# Editing a nanobody against a barstar family protein

The starting design was a 124-residue nanobody (VHH) set against a largely helical surface of its target, a barstar family protein from Intrasporangiaceae. All structures and outcomes here were computed, so each change in binding is a prediction rather than a measurement.

Target sequence: MTTVLGPDTEIAPLVRSLRADGRVDLVPAGIDKAETLARFGEALGFPDWYGLNYDAMFDCLLQHVHGVDGVVHLVWDGTAPLRAEHPDVYEMVLRILGDAEEEKPHLRVTVVDR

Starting nanobody: QVQLVESGGGLVQAGGSLRLSCAASERTRYADSLGWFRQAPGKEREFVAAIKVASGGTDYADSVKGRFTISRDNNKNTISLQMNSLKPEDTAVYYCAADFDSDDATNIEAYKHWGQGTQVTVSS

Backbone model:
């Protein structure tokens, strides 16, 4: 289940805490669909065939965590502006992240709504 | 893999109603839009109605606005087209389609995944 943290969350302590338990991938939110999908590709090193659409993001995310030993913490940070201006993009990315957590039990997603 | 299967077509008298359904595969939960298009004999395929998957926002062709209603059942991955006050001009093969590439739900060129179609015939 995806964890959502409030706007007072301090990123550095959060990341340190999560690193004690596993690898941490930090993805800054974009302001719209295009920037958000690009930020995931950049932060997680998605392959050249990543088509910058929701379906491709799901496939690339599963591939990113496939075969990784131990827990992978994905922190999606700074989502408040996206949620305010593009709630449909925010909700779709939440769906993708939640679906990926369900598919890959070693993936843990934290959203920081700041 | 994306599959779309239409049902509910048939013969109906002018002024009548029909409800079309489209069973969509689970991957369409990541689509931008799901839509209905139609093609009458001798005519090009044209936009009828669409629904945005994330927001539920809808768009309609002017010729059907107020008479047709698109809806989506998120739990069953189905979309429906309720067609009221049908006219002979509505006679066509109706297609369900999915768009994974564009934020313009009315752009037929963006829809890369199509069903087989279901015939709707409206008699005088």
């Amino acid at each position: 289940m995806t964890t959502v943290l409030g706007p007072d969350t301090e990123i550095a302590p959060l990341v340190r805490s999560l690193r004690a338990d596993g690898r941490v991938d930090l993805v800054p939110a974009g302001i719209d669909k295009a920037e958000t999908l690009a930020r995931f590709g950049e932060a997680l090193g998605f392959p050249d065939w990543y088509g910058l659409n929701y379906d491709a993001m799901f496939d690339c995310l599963l591939q990113h965590v496939h075969g990784v030993d131990g827990v992978v913490h994905l922190v999606w940070d700074g989502t408040a502006p996206l949620r305010a201006e593009h709630p449909d993009v925010y909700e779709m990315v939440l769906r993708i992240l939640g679906d990926a957590e369900e598919e890959k039990p070693h993936l843990r997603v934290t959203v920081v709504d700041r | 893999q994306v599959q779309l299967v239409e049902s509910g077509g048939g013969l109906v008298q002018a002024g009548g109603s029909l409800r079309l359904s489209c069973a969509a595969s689970e991957r369409t939960r990541y689509a931008d839009s799901l839509g209905w298009f139609r093609q009458a004999p001798g005519k090009e395929r044209e936009f009828v109605a669409a629904i945005k998957v994330a927001s539920g926002g809808t768009d309609y062709a002017d010729s059907v606005k107020g008479r047709f209603t698109i809806s989506r059942d998120n739990n069953k991955n189905t979309i429906s087209l309720q067609m009221n006050s049908l006219k002979p001009e509505d006679t066509a093969v109706y297609y369900c389609a999915a768009d994974f590439d564009s934020d313009d739900a009315t752009n037929i060129e963006a829809y890369k995944h199509w069903g087989q179609g279901t015939q709707v015939t409206v008699s005088s």

Residues are numbered sequentially along each chain, not by an antibody scheme. In CDR1, the binder's R27 formed salt bridges with target D55 and D59, and R29 formed one with target D99 while hydrogen bonding to target R95 through backbone. Binder Y30 lay against target Y54, D55, F58 and I96 and hydrogen bonded to target D99. Binder D32 paired with target K33 and touched target Y54.

In CDR2, binder V53 and A54 met target M92, with A54 also reaching target D88. In CDR3, binder F100 rested on target D55. Binder R29 and the framework's R72 both sat near the like charge of target R95.

All edits were made in the nanobody. Each variant was built from, and compared with, the best design so far, called the parent.

## 1. R29->K/Y30->R

This pair of CDR1 edits was predicted to be harmless, but no improvement. Lysine 29 lost the arginine's bonds to target D99 and R95. Arginine 30 covered less surface than tyrosine, but kept target F58 and formed a salt bridge with target D55. Binder D101 also gained a hydrogen bond to target N53. Gains and losses may have cancelled, and the parent stayed.

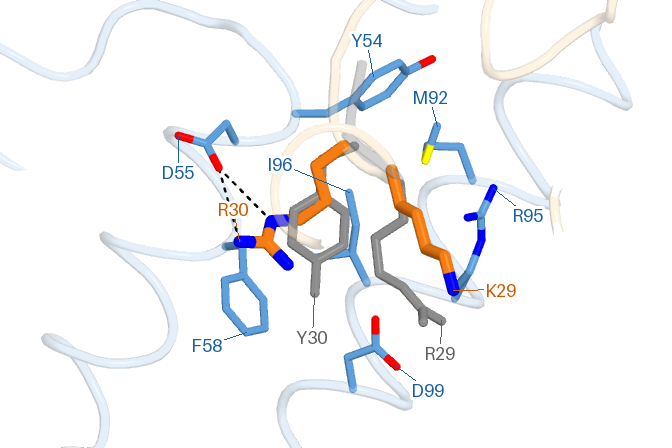
R29->K/Y30->R near target D55, F58, R95 and D99, with old side chains in gray, new ones in orange and target residues in blue. Each close-up shows one of several predicted models, with close polar atoms joined by dashes; some don't hold up in repeat predictions, and the text doesn't count them.

## 2. R27->F/D32->Y

With two aromatics introduced into CDR1, predicted affinity decreased sharply, and the variant could not be placed reliably on the target. Binder R27 had paired with target D55 and D59, and binder D32 with target K33. Neutral rings cannot form salt bridges, so either loss could have been responsible.

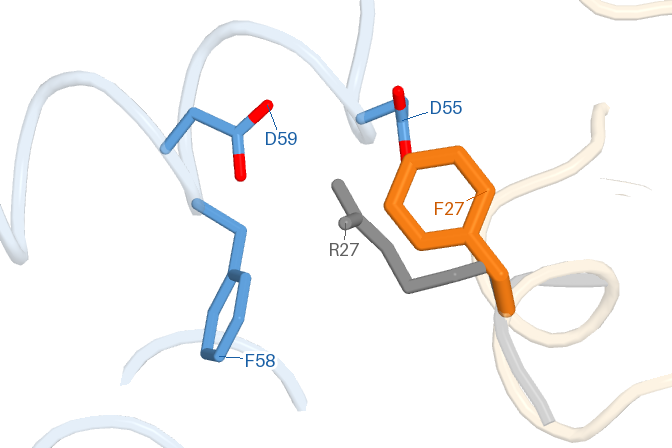
R27->F, overlaid on the parent's pose, beside target D55, F58 and D59.

## 3. Y30->L/F100->M

The modelled interaction got much weaker after these edits, leaving no dependable binding geometry. Both original rings had touched target D55, and Y30 had also spanned target Y54, F58 and I96. Leucine and methionine remain hydrophobic, but perhaps could not reproduce those broad, flat contacts.

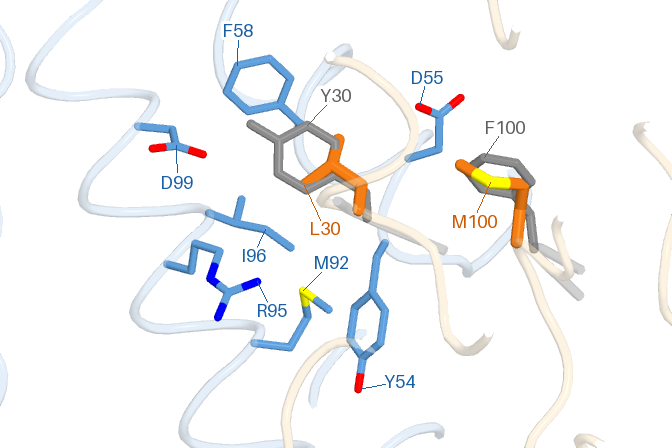
Y30->L/F100->M with target Y54, D55, F58 and I96.

## 4. V53->Y/F100->I

These edits in CDR2 and CDR3 were predicted to be very harmful, and the nanobody's position became uncertain. Tyrosine may have been too large where valine had met target M92. Alternatively, branched isoleucine may have been a poor substitute for the ring against target D55.

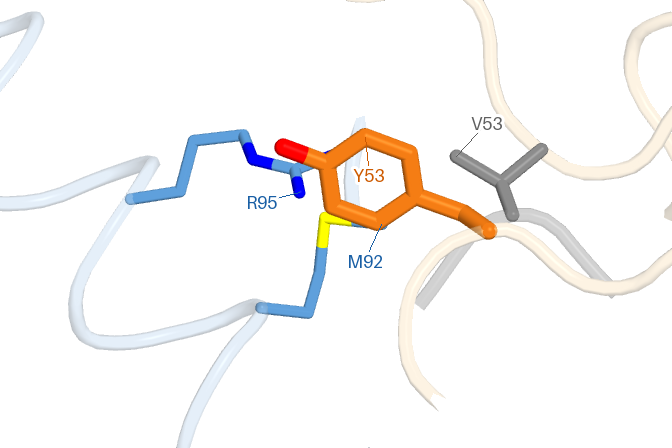
V53->Y, superimposed on the parent's pose, near target M92 and R95.

## 5. A54->V/F100->Y

Predicted affinity increased with this pair, which became the new parent. In CDR2, valine 54 kept alanine's contacts with target D88 and M92 and added target E91, although binder V53 loosened from M92. In CDR3, tyrosine 100 stayed against target D55 and gained a hydrogen bond involving backbone with target K33. Both modest enlargements plausibly improved the fit, but their contributions were not separated.

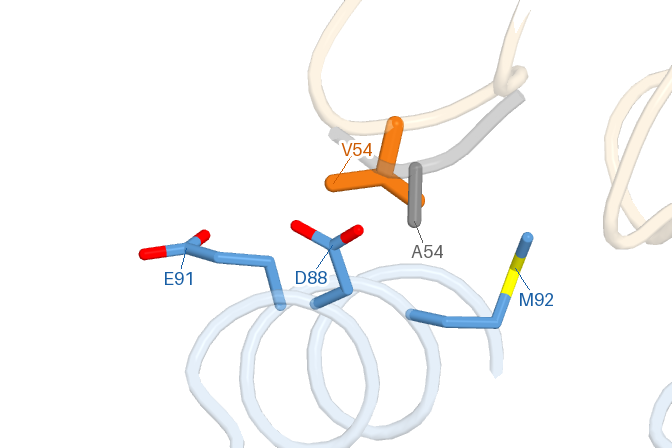
A54->V among target D88, E91 and M92.

## 6. Y30->W/V53->I

Enlarging these two side chains was expected to reduce affinity. Tryptophan 30 added target M92 to the surface tyrosine had covered, but lost the hydrogen bond to target D99. Binder R29 lost its contacts with target R95, and isoleucine 53, like valine, only grazed target M92 and R95. The larger ring may have fitted less comfortably despite touching more.

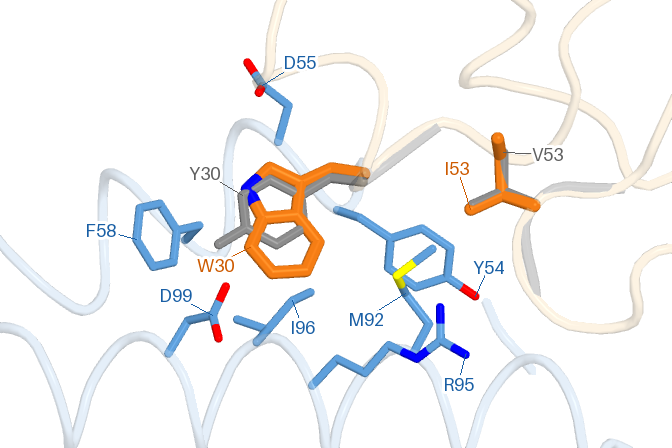
Y30->W/V53->I with target Y54, F58, M92, R95 and D99.

## 7. R27->H/Y100->W

Here the modelled interaction weakened greatly, and no trustworthy complex emerged. Binder R27 had bridged target D55 and D59 and hydrogen bonded to the backbone of D55. Histidine is shorter and mostly neutral, so it probably could not do the same. Tryptophan may also have crowded the site Y100 had occupied by target K33 and D55.

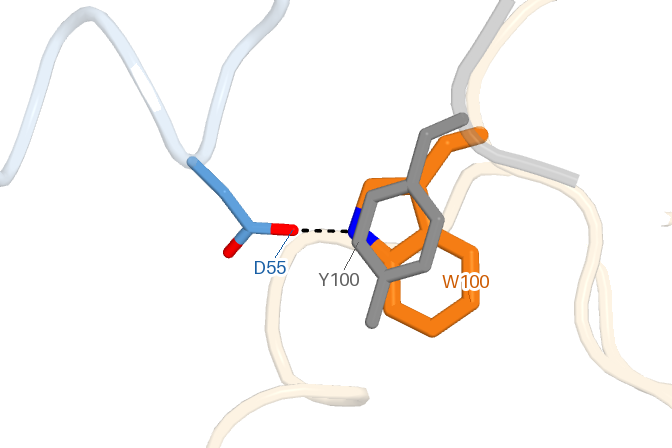
Y100->W next to target D55.

## 8. A31->I/K52->R/S55->N

Together, these three edits were predicted to be highly harmful, with the binding mode left unresolved. In the parent, binder A31 had only brushed target M92, while K52 and S55 had brushed target D88. Such faint contacts did not explain the loss, though added bulk might have disturbed the CDR1 or CDR2 loop.

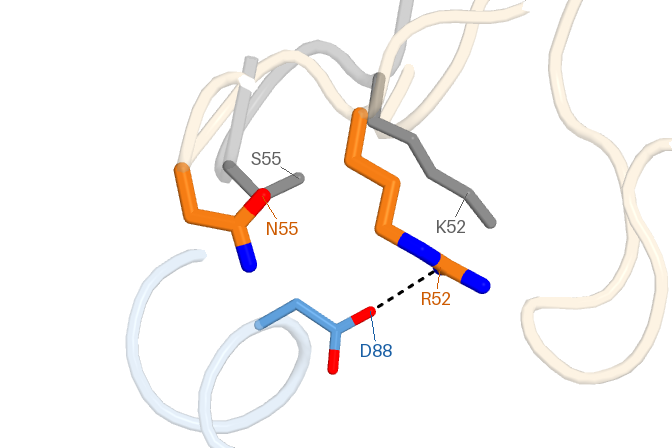
K52->R/S55->N near target D88.

## 9. Y100->R/S102->T

A large decrease in predicted affinity followed these CDR3 edits, and the docking became unreliable. Binder Y100 had engaged target K33 and D55, whereas S102 had hardly reached K33. Arginine might seem a natural partner for D55, but it removed the ring and may have brought positive charge too close to K33.

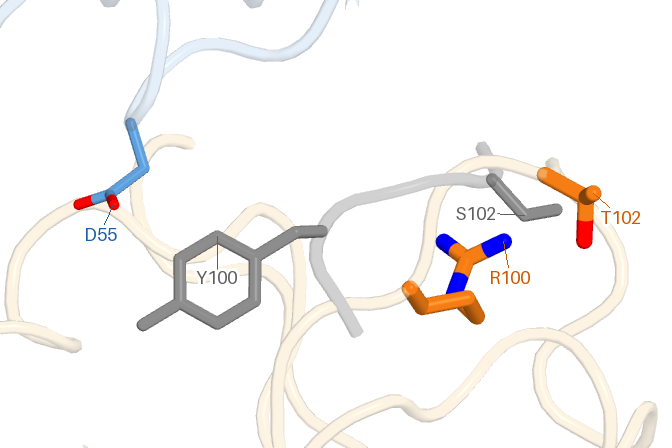
Y100->R/S102->T, overlaid on the parent's pose, by target D55.

## 10. Y30->F/S55->F

The modelled interaction got stronger with these two phenylalanines, and both were carried forward. F30 retained target Y54, D55, F58, I96 and D99, though without the hydrogen bond to D99. In CDR2, serine had scarcely reached target D88, whereas F55 lay against target P87, D88 and E91. Rings sit well against proline, so this new surface was a plausible source of the gain.

Binder R27 also picked up target F58. Binder R29 let go of target R95, as in variant 6, suggesting that this loss alone did not explain the earlier result.

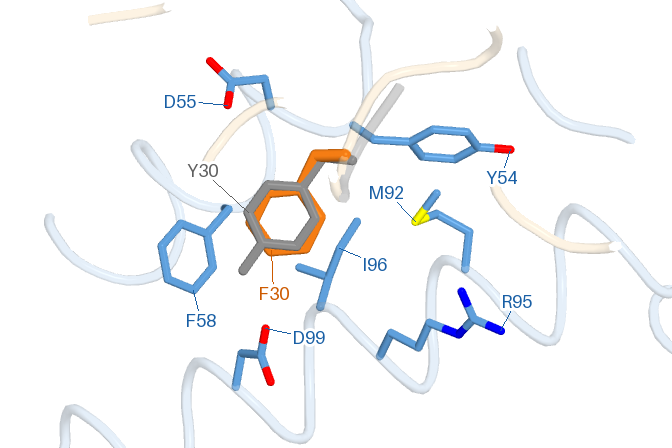
Y30->F against target Y54, D55, F58, I96 and D99.

## 11. R29->Y/V54->S/Y100->F

This combination was expected to reduce affinity severely, and it gave no convincing placement. It removed the charge pairing binder R29 with target D99, and put a small polar serine where V54 had met target D88, E91 and M92. It also took the hydroxyl from Y100, then beside target N53 and D55. Phenylalanine had served there at the start, making the other edits likelier causes.

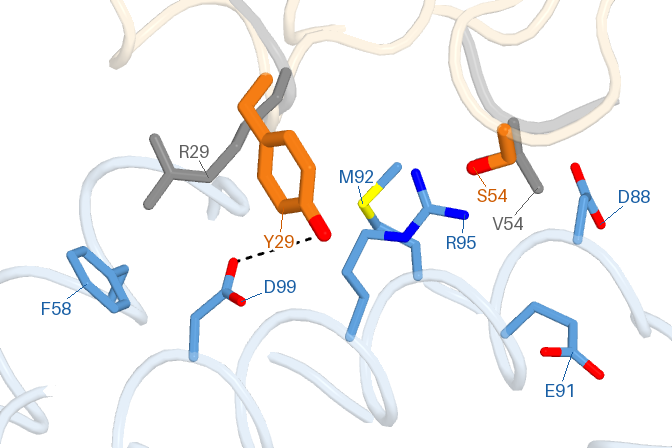
R29->Y/V54->S with target D88, E91, M92 and D99.

## 12. D99->N/D101->N/A110->E

These CDR3 edits were predicted to be helpful, and all three entered the parent. The contacts offered little explanation. Binder positions 99 and 110 had no persistent target contact before or after, and position 101 went from grazing target K33 and N53 to grazing K33 alone. Neutralizing two aspartates may have eased repulsion from the target's acidic surface or settled the loop, although glutamate 110 restored one negative charge.

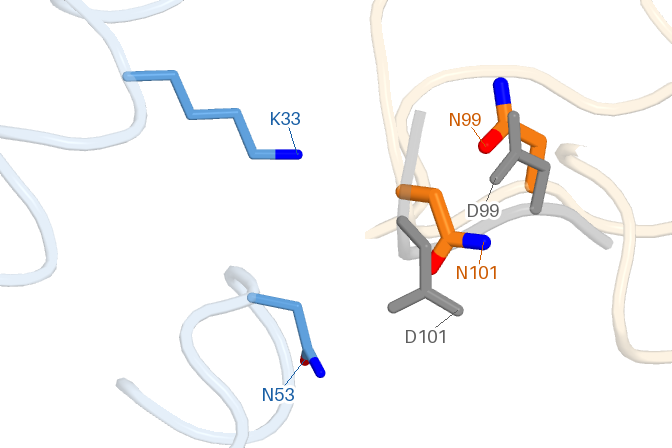
Binder edits D99->N/D101->N, shown with target K33 and N53.

## 13. D32->P/F55->I/N101->I

Predicted affinity decreased steeply with one edit in each CDR, and the complex could not be modelled with confidence. Proline removed the charge that paired binder D32 with target K33 and may have bent CDR1. Isoleucine 55 lacked the ring that had covered target P87, D88 and E91. Binder N101 had made only marginal contact with K33.

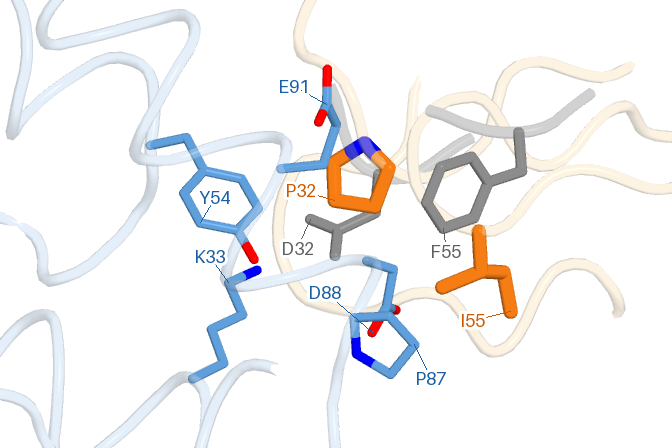
D32->P/F55->I, superimposed on the parent's pose, near target K33, P87, D88 and E91.

## 14. R27->Q/R29->Y

Replacing both CDR1 arginines made the modelled interaction far weaker and its geometry uncertain. They had supplied the salt bridges to target D55, D59 and D99. Glutamine and tyrosine can hydrogen bond, but neither offers the positive charge that this acidic stretch appeared to favor.

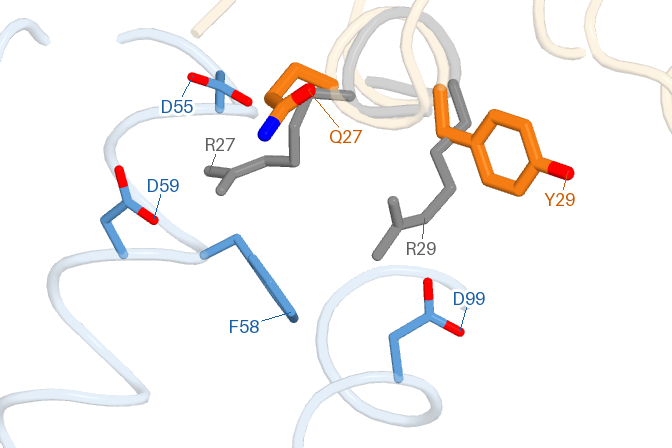
R27->Q/R29->Y, overlaid on the parent's pose, facing target D55, F58, D59 and D99.

## 15. F30->Y/V54->A/A105->S

Two reversions and a CDR3 edit were expected to reduce affinity substantially. Tyrosine 30 regained its hydrogen bond to target D99, and binder R29 returned to target R95, while R27 lost target F58. Alanine 54 kept only target D88, giving up valine's contacts with E91 and M92 and a backbone hydrogen bond with R95. Binder position 105 made no lasting contact either way. The restored polar contacts apparently could not offset the lost packing.

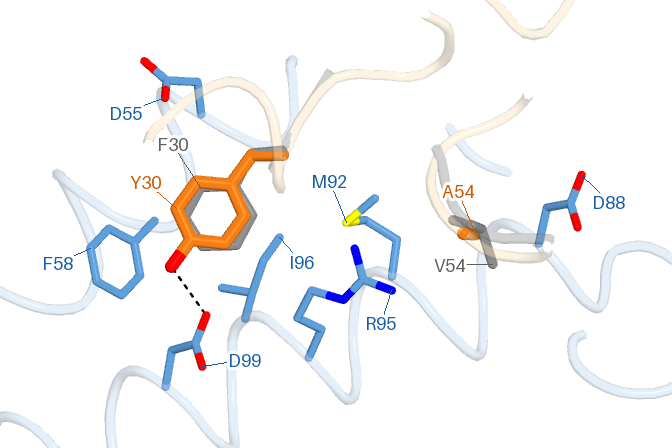
F30->Y/V54->A with target F58, D88, M92, R95 and D99.

## 16. F30->V/Y100->K

Exchanging these two rings was predicted to be very harmful, and no reliable arrangement was found. Valine was probably too short to span target Y54, F58 and I96 as F30 had. Lysine 100, like arginine earlier, placed positive charge where tyrosine had engaged target K33 as well as D55.

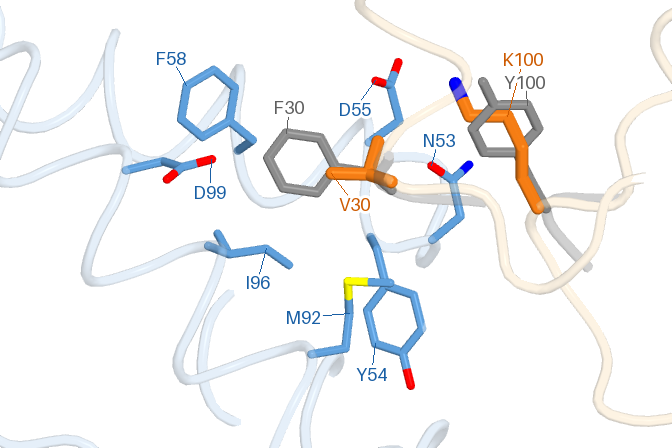
F30->V/Y100->K, superimposed on the parent's pose, with target Y54, D55, F58 and I96.

## 17. V53->Y/V54->F

With adjacent aromatics in CDR2, predicted affinity decreased greatly and the nanobody's placement was doubtful. Binder V54 had fitted against target D88, E91 and M92, while V53 had only skimmed target M92 and R95. Two rings may have exceeded the room available along this helix.

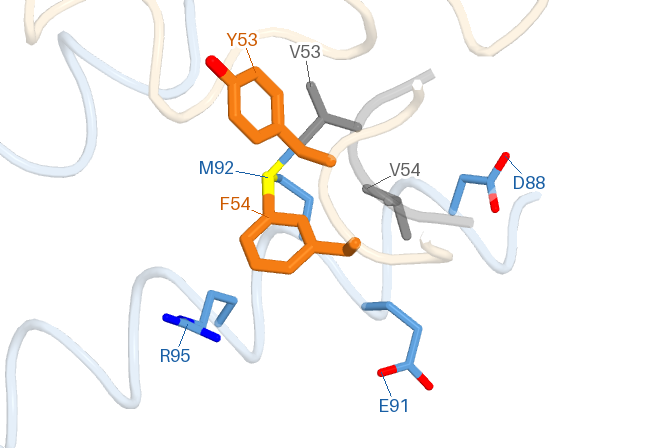
V53->Y/V54->F beside target D88, E91, M92 and R95.

## 18. R27->M/R29->V/F30->V

The modelled interaction became much weaker after this CDR1 triple edit, with no well-defined complex. The edits removed the charges facing target D55, D59 and D99, along with the ring against target Y54, F58 and I96. Aliphatic side chains probably suited the carboxylates poorly, though the cost of each edit remained unknown.

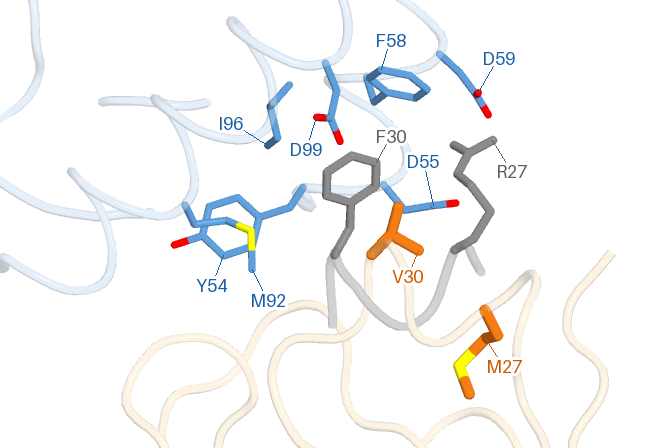
R27->M/F30->V, overlaid on the parent's pose, near target Y54, D55, F58 and D59.

## 19. F30->V/V54->W/F55->H

These edits were expected to reduce affinity drastically, and they left the binding mode unclear. Valine 30 offered less surface to target F58 and I96, while tryptophan 54 probably crowded target E91 and M92. Histidine 55 put a smaller, more polar ring where phenylalanine had met target P87. The parent was retained.

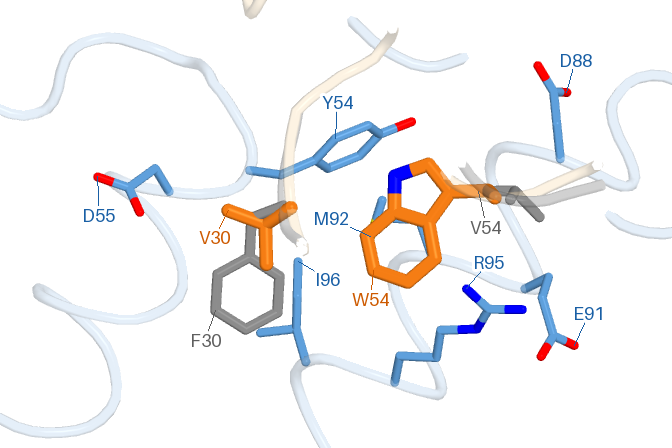
F30->V/V54->W, superimposed on the parent's pose, with target Y54, E91, M92 and I96.

## The resulting design

Variant 12 was the best overall, carrying Y30->F/A54->V/S55->F/D99->N/F100->Y/D101->N/A110->E. Its interface was modelled with confidence, and its predicted affinity was far higher than that of the starting design.

Final nanobody: QVQLVESGGGLVQAGGSLRLSCAASERTRFADSLGWFRQAPGKEREFVAAIKVVFGGTDYADSVKGRFTISRDNNKNTISLQMNSLKPEDTAVYYCAANYNSDDATNIEEYKHWGQGTQVTVSS

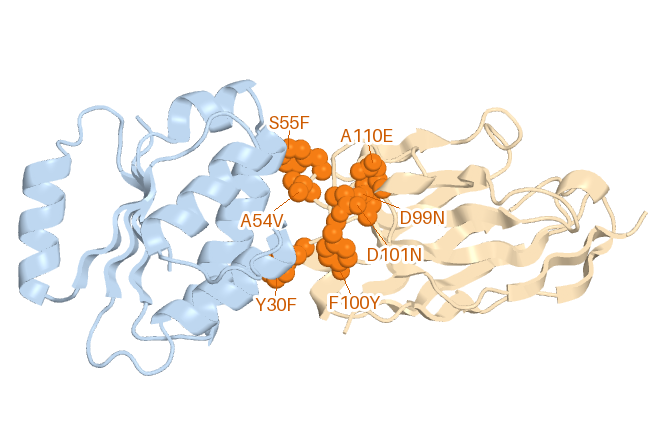
The whole final complex, with the target in pale blue, the binder in pale orange and side chains that differ from the start as orange spheres.

## What this target wants from a binder

Every variant combined edits, so these preferences are inferences. In CDR1, the predictions favored arginine 27 against target D55 and D59, phenylalanine 30 across target Y54, F58 and I96, and aspartate 32 opposite target K33. Arginine 29 paired with target D99, although R29->K/Y30->R was tolerated.

In CDR2, they favored a compact hydrophobic valine 54 against target D88, E91 and M92, with phenylalanine 55 reaching target P87. In CDR3, they favored tyrosine 100 by target K33 and D55, with neutral asparagines at binder positions 99 and 101, adopted together with glutamate 110.

The predictions argued against combinations that removed the charge at binder position 27 or 32, put leucine, valine or tryptophan at 30, or crowded 53 and 54 with aromatics. They also disfavored those that shrank valine 54 or gave position 100 an aliphatic, positively charged or oversized side chain.